Target: Putative 3-oxoacyl-[acyl-carrier-protein] reductase, from Alphaproteobacteria (possibly one domain of it): MTERSSSRLAGRHILITGAASGIGLATATRFAAEGAKLALLDRDREGLERIACRFGAHFEVVDLLDEAQIAQAVARSVAVLGALDGVVNVAGIGGDMQRLEDIDSATWRRVVDVNLTAPFLVMREALPHLRKAKEATVVNISSGQGLMPSTPGMGSYCASKGGLVMFSKAMALELAPTIRVNVVCPGVVDTPLLPPSMSEAAKRPESPYALKRVGEASEIADAILFLTSGESSFVTGIAMSVDGGRVYH
Starting minibinder, 66 residues: MKDVYQYALDAIESGDRNAIFMSLLILQEYILSQPDPKEERAKVTDMLGVFKNDKVAKRAREVLAQ

Here is the predicted structure of the unmutated complex.
């Protein structure tokens, strides 16, 4: 009887931000099952401790508004892992729902700093180590809102997520041929906090989801895995919608 | 009251900006999934009226209602 194994990320050393919950947690879980060695970054210490125990992963408690904390966390992660050949930037925040005349500059800057500046800082700190690898990958998590706005009041969020898409494409061009850079743009994901009426509403014929359901965090993680694995060796600079057909672009 | 409405009310009452943002984004997706989104926006506007003078609820009504 042939032994079966799951090892799509065997030998990989990958840093994941936003790893304590949601898509980041699902990604860390799937990557550990595929044999990756992980460094998990989040501001939620208790969440990180639970998850790191499960996988034997390294973790760092980081405020992504703090450039020095980012630099230190990446450096310590590389020291513990011995190498770094993958980055997944999942961490993000929403802004206030405010029309243009009401957007305060501090909220604008904070949303841009977490959703766009922090991925840039993480990548810049990781870059010397990514370049030592034979092949390396970056996957940045944007949003369908980074491709097509759906409602007024989301200007700072859309700007930050759209900026991340274009920045990622620029880095895909610049960091080729040894580093691939791609983007995943999720739709609504079914978390424990998602109201059941939203899940039911997505099933309606009138819903804008072609697949007539919300997604699972594991389905987003599967796309991130594909873009991180050798199976996507000819894919760079893509903004991949993983949203049940919510946004066509 | 629908649980998606209660989710938004609870988030607004908590004052947690990220919870408020996510609840309103989910509420918008819920509205767009209804047979008559215009009618549903009117119900949402009425529901948010319980926070008549709350700054965040006022802005949410302006964004979601039309």
């Amino acid at each position: 009887m042939t032994e079966r194994s799951s090892s799509r990320l065997a030998g990989r050393h990958i840093l994941i931000t936003g790893a304590a919950s949601g898509i980041g947690l699902a990604t860390a879980t799937r990557f550990a099952a595929e044999g990756a060695k992980l460094a998990l970054l989040d501001r939620d210490r208790e969440g990180l401790e639970r998850i790191a125990c499960r996988f034997g992963a390294h973790f760092e408690v980081v405020d992504l508004l703090d450039e020095a904390q980012i630099a230190q966390a990446v450096a310590r992660s590389v020291a513990v892992l011995g190498a770094l050949d993958g980055v997944v930037n999942v961490a993000g925040i929403g802004g206030d729902m405010q029309r243009l005349e009401d957007i305060d500059s501090a909220t604008w800057r904070r949303v841009v700093d977490v959703n766009l500046t922090a991925p840039f800082l993480v990548m810049r700190e990781a870059l010397p180590h990514l370049r030592k690898a034979k092949e390396a990958t970056v996957v940045n998590i944007s949003s369908g809102q980074g491709l097509m706005p759906s409602t007024p009041g989301m200007g700072s969020y859309c700007a930050s997520k759209g900026g991340l898409v274009m920045f990622s494409k620029a880095m895909a061009l610049e960091l080729a041929p040894t580093i691939r850079v791609n983007v995943v743009c999720p739709g609504v994901v079914d978390t424990p906090l998602l109201p059941p009426s939203m899940s039911e509403a997505a099933k309606r014929p009138e819903s804008p989801y072609a697949l007539k359901r919300v997604g699972e965090a594991s389905e987003i993680a599967d796309a991130i895995l594909f873009l991180t694995s050798g199976e996507s060796s000819f894919v760079t600079g893509i903004a991949m919608s993983v949203d049940g057909g919510r946004v066509y672009h | 009251m629908k649980d998606v409405y209660q989710y938004a009310l609870d988030a607004i009452e908590s004052g947690d900006r990220n919870a408020i943002f996510m609840s309103l984004l989910i509420l918008q997706e819920y509205i767009l999934s209804q047979p008559d989104p215009k009618e549903e926006r009117a119900k949402v506007t009425d529901m948010l009226g319980v926070f008549k003078n709350d700054k965040v609820a006022k802005r949410a009504r302006e964004v979601l209602a039309q």

The structures and the outcomes on this page are all computed; no effect described here has been tested at the bench.

## Candidate 1: p.Tyr7Phe + p.Leu64Phe

This pair of replacements was predicted to be helpful, and both were carried forward. On binder helix 1, Tyr7 had packed on the target's Pro195, and Phe7 kept that contact without the hydroxyl. On helix 4, Leu64 had made no steady contact, whereas Phe64 packed on the target's Met97. The larger aromatic ring at 64 probably suited that greasy side chain, though the two effects were not separated.

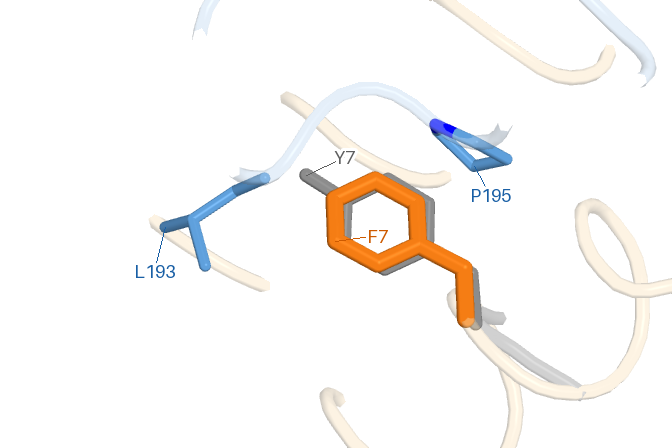
p.Tyr7Phe beside target residues Leu193 and Pro195, with the old side chain in gray, the new one in orange and the target in blue. Dashes in these pictures mark polar contacts in a single prediction; a bond that most other predictions lack is treated as absent in the text.

## Candidate 2: p.Asp3Leu + p.Phe7Met + p.Gln66Met

Together these were predicted to be harmful, so the best design so far stayed as it was. At the start of helix 1, Asp3 had hydrogen-bonded to both the side chain and the backbone of the target's Ser197. Leu3 only packed on Pro196. Met7 still met Pro195, and Met66, near the binder's C-terminus, added Arg99 to its contact with Pro152. The likeliest cost is the loss of a polar partner for Ser197, since leucine's side chain cannot hydrogen-bond.

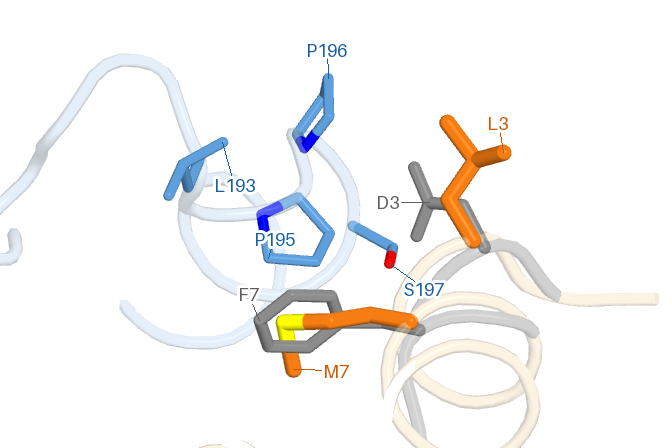
p.Asp3Leu and p.Phe7Met near target residues Leu193, Pro195, Pro196 and Ser197.

## Candidate 3: p.Phe7Tyr + p.Glu29Gln + p.Phe64Ala

The prediction for this trio was strongly harmful, and none of it was kept. Glu29, on helix 2, had formed a salt bridge with the target's Arg246, a hydrogen bond to Tyr209 and packing on Val188 and Met198. Phe7 had packed on Pro195 and Phe64 on Met97. The model could not place the changed binder with confidence, so its new contacts cannot be read. Glutamine is neutral and cannot form Glu29's salt bridge, which may have contributed.

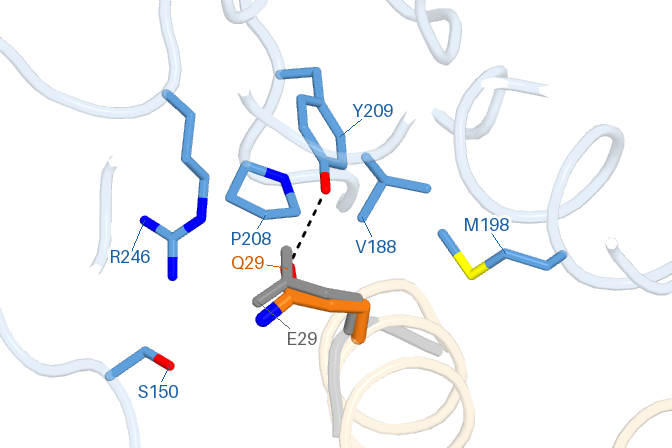
p.Glu29Gln among target residues Ser150, Val188, Met198, Pro208, Tyr209 and Arg246.

## Candidate 4: p.Leu25Ser + p.Glu29Leu

This double replacement was predicted to be harmful and was dropped. Leu25, on helix 2, had packed on the target's Met154; the small, polar Ser25 made only slight contact there. Leu29 gained packing on Pro208 and Tyr209 and kept Val188 and Met198, but gave up the bonds to Tyr209 and Arg246. Extra greasy contact at 29 probably did not repay the lost charge pairing, although Ser25 may share the blame.

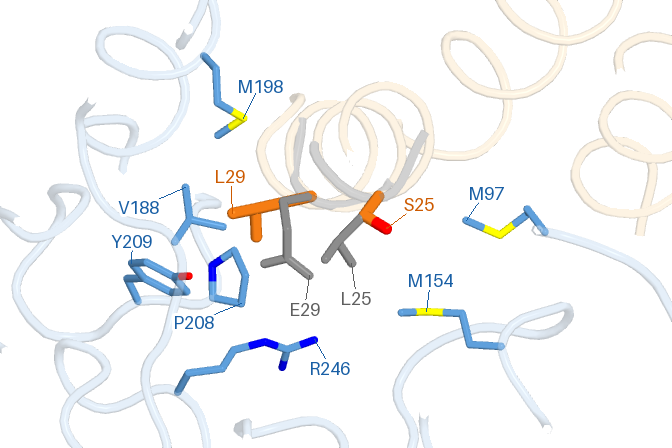
p.Leu25Ser and p.Glu29Leu near target residues Met97, Met154, Val188, Met198, Pro208, Tyr209 and Arg246.

## Candidate 5: p.Val4Asn + p.Glu29Met + p.Gln34Arg

A large harmful effect was predicted, leaving the best design so far unchanged. Val4, on helix 1, had packed on the target's Pro195 while its backbone hydrogen-bonded to Ser197. Glu29 had held Arg246 and Tyr209, and Gln34, in the loop after helix 2, had only grazed the target. No trustworthy placement came out for the new binder. Methionine, like the other residues tried at 29, has no negative charge to offer Arg246; the shares of Asn4 and Arg34 are unknown.

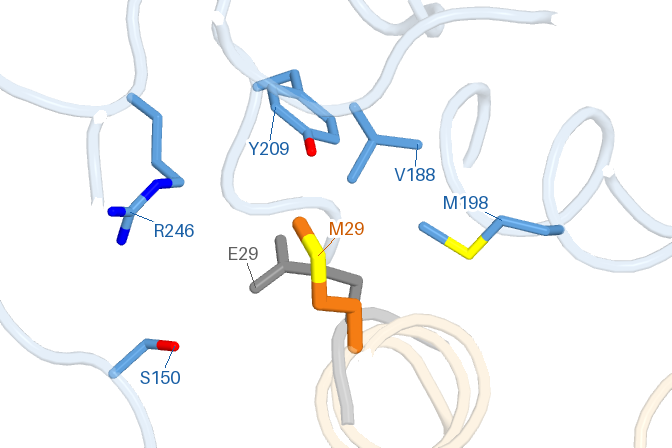
p.Glu29Met near target residues Ser150, Val188, Met198, Tyr209 and Arg246.

## Candidate 6: p.Met22Phe + p.Leu25Tyr + p.Arg59Lys

Predicted to be helpful, all three replacements were carried forward. Met22, on helix 2, had made no steady contact; Phe22 packed on the target's Ile93, Gly94 and Tyr157. Tyr25 kept Leu25's contact with Met154 and added Gln145 and Val188. On helix 4, Lys59 kept the positive charge of Arg59 and formed a salt bridge with Asp102. The two aromatic rings plausibly helped by covering more of the target's surface, but no single replacement can be credited.

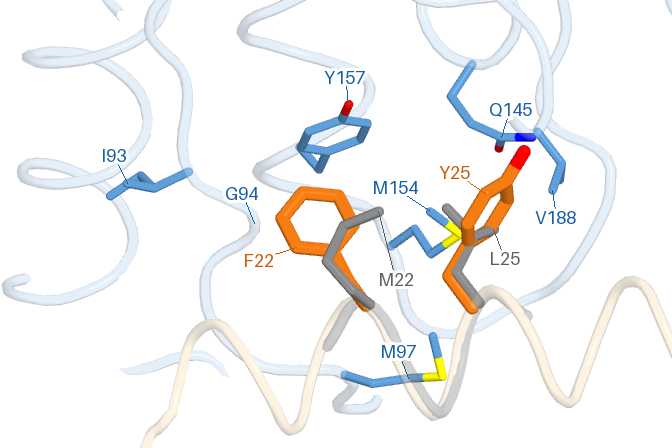
p.Met22Phe and p.Leu25Tyr among target residues Ile93, Gly94, Met97, Gln145, Met154, Tyr157 and Val188.

## Candidate 7: p.Phe22Glu + p.Leu32His + p.Ala60Phe + p.Gln66Thr

This set was predicted to be very harmful, and the best design so far stood. Glu22 lost every steady contact that Phe22 had made with the target's Ile93, Gly94 and Tyr157. His32, at the end of helix 2, gained packing on Pro208, while Phe60, on helix 4, found no steady partner. Thr66 merely brushed Arg99 and Pro152. A charged side chain is a poor substitute for an aromatic one at 22, which probably explains part of the drop.

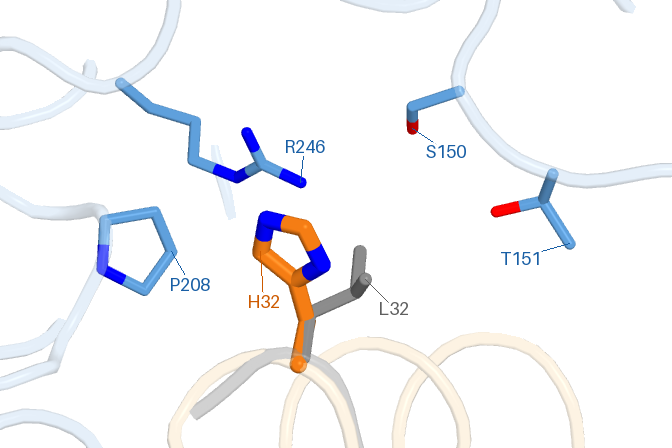
p.Leu32His near target residues Ser150, Thr151, Pro208 and Arg246.

## Candidate 8: p.Ile26Val + p.Tyr30Ile + p.Lys59Ile

Here the predicted effect was severely harmful, and nothing was kept. On helix 2, Val26 lost Ile26's contact with the target's Val188, though it held Leu194 and Met198 and reached Pro195. Ile30 touched the same three residues as Tyr30: Ser197, Met198 and Ala201. On helix 4, Ile59 lost all steady contact, including the salt bridge with Asp102. An uncharged side chain cannot make that bridge, a likely part of the penalty.

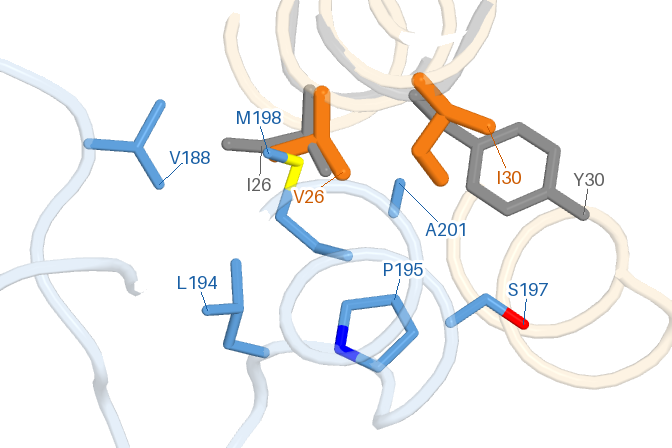
p.Ile26Val and p.Tyr30Ile near target residues Val188, Leu194, Pro195, Ser197, Met198 and Ala201.

## Candidate 9: p.Ile26Tyr + p.Glu29Gln + p.Ala60Met

Computed to be strongly harmful, this combination was set aside. Tyr26 packed on the target's Val188, Leu193, Leu194 and Pro195 but lost Met198. Gln29 hydrogen-bonded to Ser150, Tyr209 and Arg246, yet had no salt bridge. Met60, on helix 4, made no steady contact. More hydrogen bonds at 29 did not rescue the design, perhaps because a neutral side chain pairs less strongly with Arg246 than a charged one.

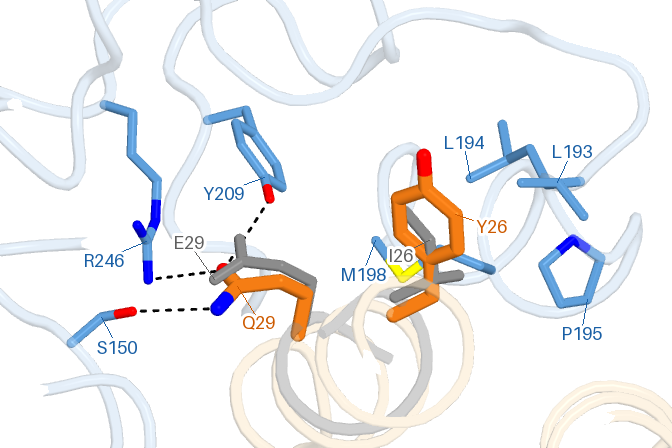
p.Ile26Tyr and p.Glu29Gln among target residues Ser150, Leu193, Leu194, Pro195, Met198, Tyr209 and Arg246.

## Candidate 10: p.Ile26Tyr + p.Tyr30Glu + p.Ser33Ala + p.Phe64Leu

These four were predicted to be very harmful together, and the best design so far was retained. Three of them fell on helix 2, where Ile26 had packed on the target's Val188, Leu194 and Met198, Tyr30 on Ser197, Met198 and Ala201, and Ser33 on Ala201 and Ser207. Phe64, on helix 4, had packed on Met97. The modelled position of the new binder was too uncertain to interpret. Glu30 would put a charge where an aromatic ring had met Met198 and Ala201, a plausible contributor.

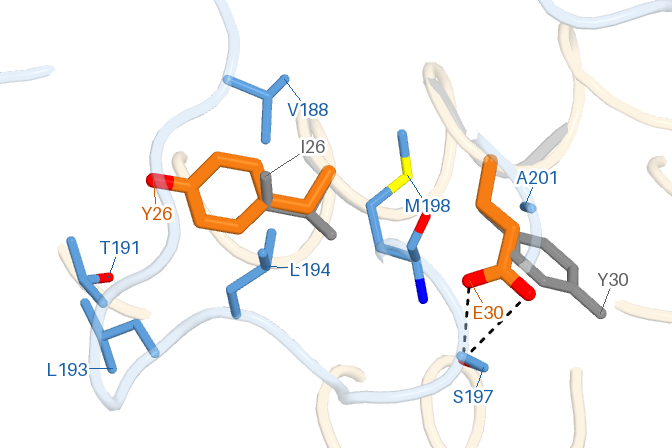
p.Ile26Tyr and p.Tyr30Glu near target residues Val188, Thr191, Leu193, Leu194, Ser197, Met198 and Ala201.

## Candidate 11: p.Val4Asp + p.Tyr25His + p.Phe64Val

The trio was predicted to do great harm and was not adopted. Val4 had packed on the target's Pro195, Tyr25 on Gln145, Met154 and Val188, and Phe64 on Met97. Again the model gave no dependable arrangement, so the replacements' own contacts are unknown. Asp4 would set a charge against nonpolar Pro195, which may have hurt, but His25 and Val64 cannot be ruled out.

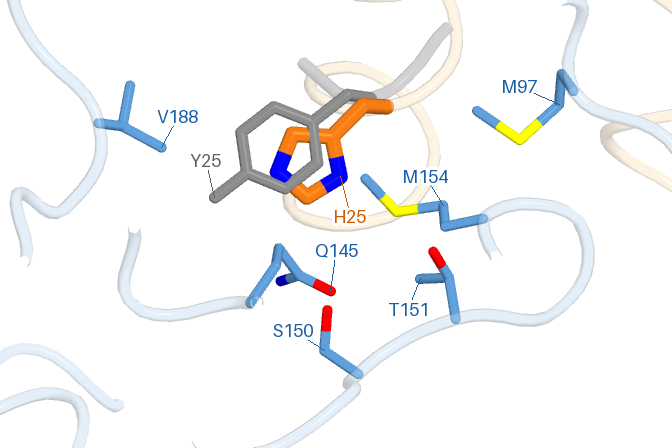
p.Tyr25His near target residues Met97, Gln145, Ser150, Thr151, Met154 and Val188.

## Candidate 12: p.Leu24Met + p.Ile26Val + p.Ser33Asp

Despite a well-placed interface, this candidate was predicted to be highly harmful, and it was dropped. On helix 2, Met24 kept Leu24's packing on the target's Met97, and Asp33 kept Ala201 and Ser207 while adding a hydrogen bond to the backbone of Ala202. Val26 lost Val188. That smaller side chain may have filled its pocket less well, but the contacts do not account for so large a drop.

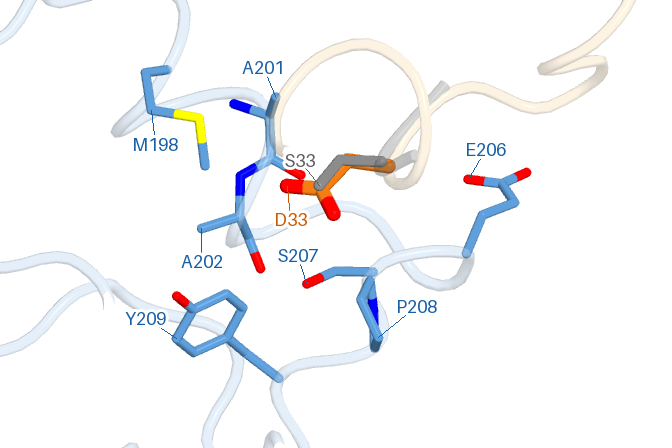
p.Ser33Asp near target residues Met198, Ala201, Ala202, Glu206, Ser207, Pro208 and Tyr209.

## Candidate 13: p.Gln28Thr + p.Tyr30Met + p.Ser33Val

A large loss was predicted for these helix 2 replacements, a harmful result that changed nothing in the best design so far. Thr28 still packed on the target's Thr151 but lost Gln28's packing on Met97 and its hydrogen bonds to Thr151 and the backbone of Pro152. Met30 kept all of Tyr30's partners, and Val33 added Pro208. The shorter side chain at 28 may explain its lost bonds, but the total effect remains only partly explained.

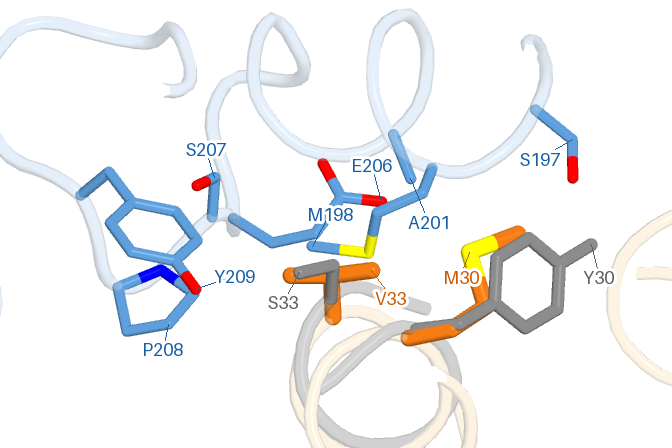
p.Tyr30Met and p.Ser33Val near target residues Ser197, Met198, Ala201, Glu206, Ser207, Pro208 and Tyr209.

## Candidate 14: p.Val4Leu + p.Phe21Ser + p.Gln28Leu + p.Glu62Asn

Taken together, these were predicted to be extremely harmful and were rejected. Phe21, on helix 2, had packed on six target residues: Gly94, Gly95, Asp96, Met97, Met154 and Tyr157. Glu62, on helix 4, had formed a salt bridge with Arg99. The model could not settle on a position for the changed binder. Serine is far too small to cover what phenylalanine covered, a likely factor, though the other three were not tested apart.

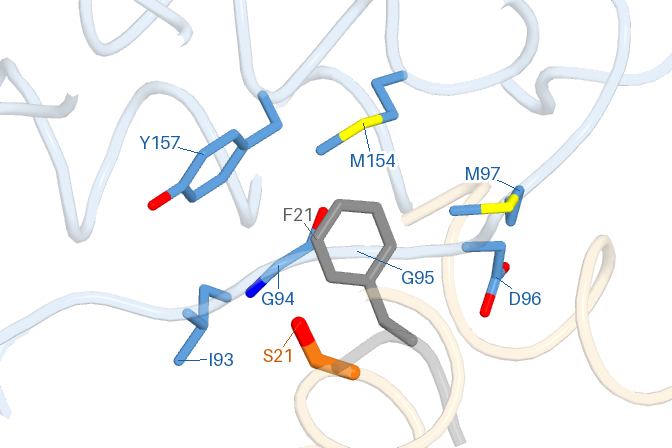
p.Phe21Ser laid onto the earlier design's pose, near target residues Ile93, Gly94, Gly95, Asp96, Met97, Met154 and Tyr157.

## Candidate 15: p.Val4Ile + p.Thr45Val + p.Asp54Asn + p.Val56Leu

This group was predicted to be helpful, and all four replacements were carried forward. Ile4 kept Val4's packing on the target's Pro195, though the backbone hydrogen bond to Ser197 was no longer seen. Leu56, on helix 4, newly packed on Asp96. Val45, on helix 3, and Asn54, in a loop, touched nothing on the target, as before. Gln28 even lost several contacts, so the interface does not explain the gain.

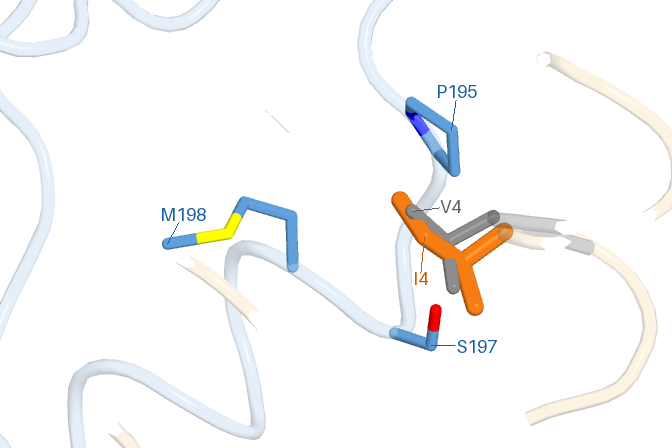
p.Val4Ile near target residues Pro195, Ser197 and Met198.

## Candidate 16: p.Arg17Leu + p.Tyr25Met + p.Ile26Phe + p.Ser33Asp

All on helix 2, these were predicted to be profoundly harmful, and none was kept. Leu17 lost Arg17's salt bridge with the target's Asp96 and its hydrogen bond to Thr107. Met25 kept Met154 but not Gln145 or Val188. Phe26 gained Pro195 and lost Met198, and Asp33 had only faint contacts. Leucine has no charge to pair with Asp96, which probably accounts for some of the harm.

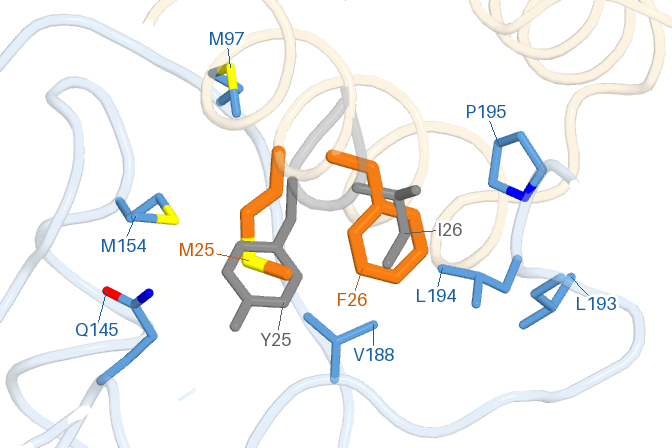
p.Tyr25Met and p.Ile26Phe among target residues Met97, Gln145, Met154, Val188, Leu193, Leu194 and Pro195.

## Candidate 17: p.Arg17His + p.Pro35Lys + p.Val63Arg

The outcome was predicted to be greatly harmful, so the best design so far was left alone. His17 still hydrogen-bonded to the target's Asp96 but lost the salt bridge and Thr107. Lys35, in a loop, kept Glu206 and lost Arg204. On helix 4, Arg63 gained hydrogen bonds to Thr151 and the backbone of Pro152, but gave up Val63's packing on Gln98, Arg99 and Gly153. Histidine's weaker positive charge may be one reason for the decline.

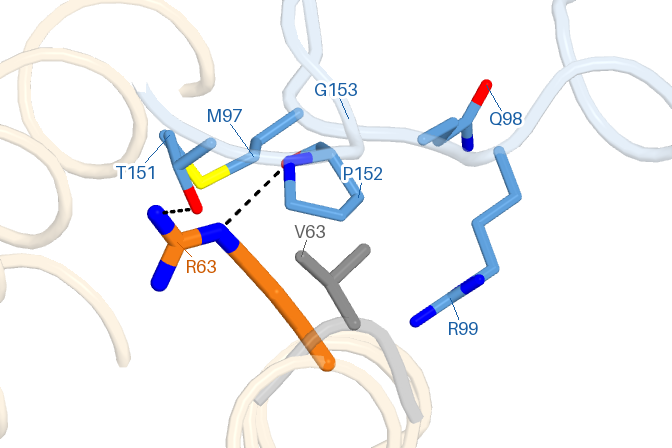
p.Val63Arg near target residues Met97, Gln98, Arg99, Thr151, Pro152 and Gly153.

## The best design overall

The overall best was the design from candidate 15, predicted to be far better than the start. It carries p.Val4Ile, p.Tyr7Phe, p.Met22Phe, p.Leu25Tyr, p.Thr45Val, p.Asp54Asn, p.Val56Leu, p.Arg59Lys and p.Leu64Phe.

Final design: MKDIYQFALDAIESGDRNAIFFSLYILQEYILSQPDPKEERAKVVDMLGVFKNNKLAKKAREVFAQ

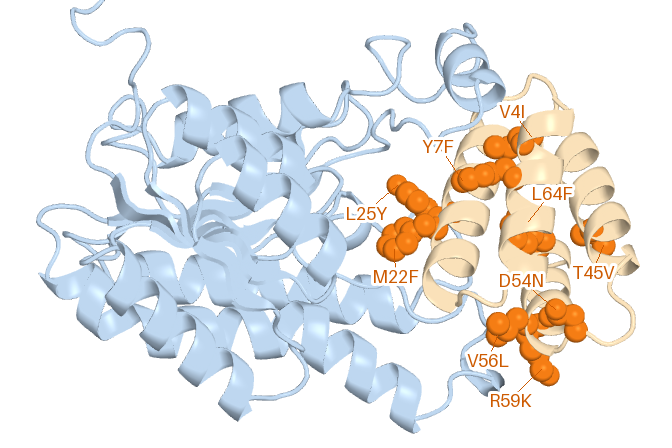
The whole final complex, with the target in pale blue, the binder in pale orange and the side chains that differ from the start as orange spheres.

## What this target wants from a binder

The predictions favor a helix 2 that carries most of the interface. Its aromatic residues Phe21, Phe22 and Tyr25 cover the target's Ile93 to Met97 stretch, Met154 and Tyr157, and small or charged side chains look unwise at 21 and 22. Ile26 met Val188, Leu194 and Met198 together; valine, tyrosine and phenylalanine each lost one of these wherever the pose was clear. Tyr30 and Ser33 are also best left alone, though their replacements always came with others.

Charge should match charge. Glu29 facing Arg246 is the most consistent case: glutamine, leucine and methionine all appeared in worse candidates. Arg17 facing Asp96 and a positive residue at 59 facing Asp102 follow the same logic, and Glu62 facing Arg99 probably does too.

On helix 1, the predictions favor Asp3 for Ser197, with Phe7 and a branched nonpolar residue at 4 against Pro195. On helix 4, they favor Val63 and Phe64 near Met97. These lessons are tentative, because every candidate combined several replacements, and new contacts alone did not reliably bring a better prediction.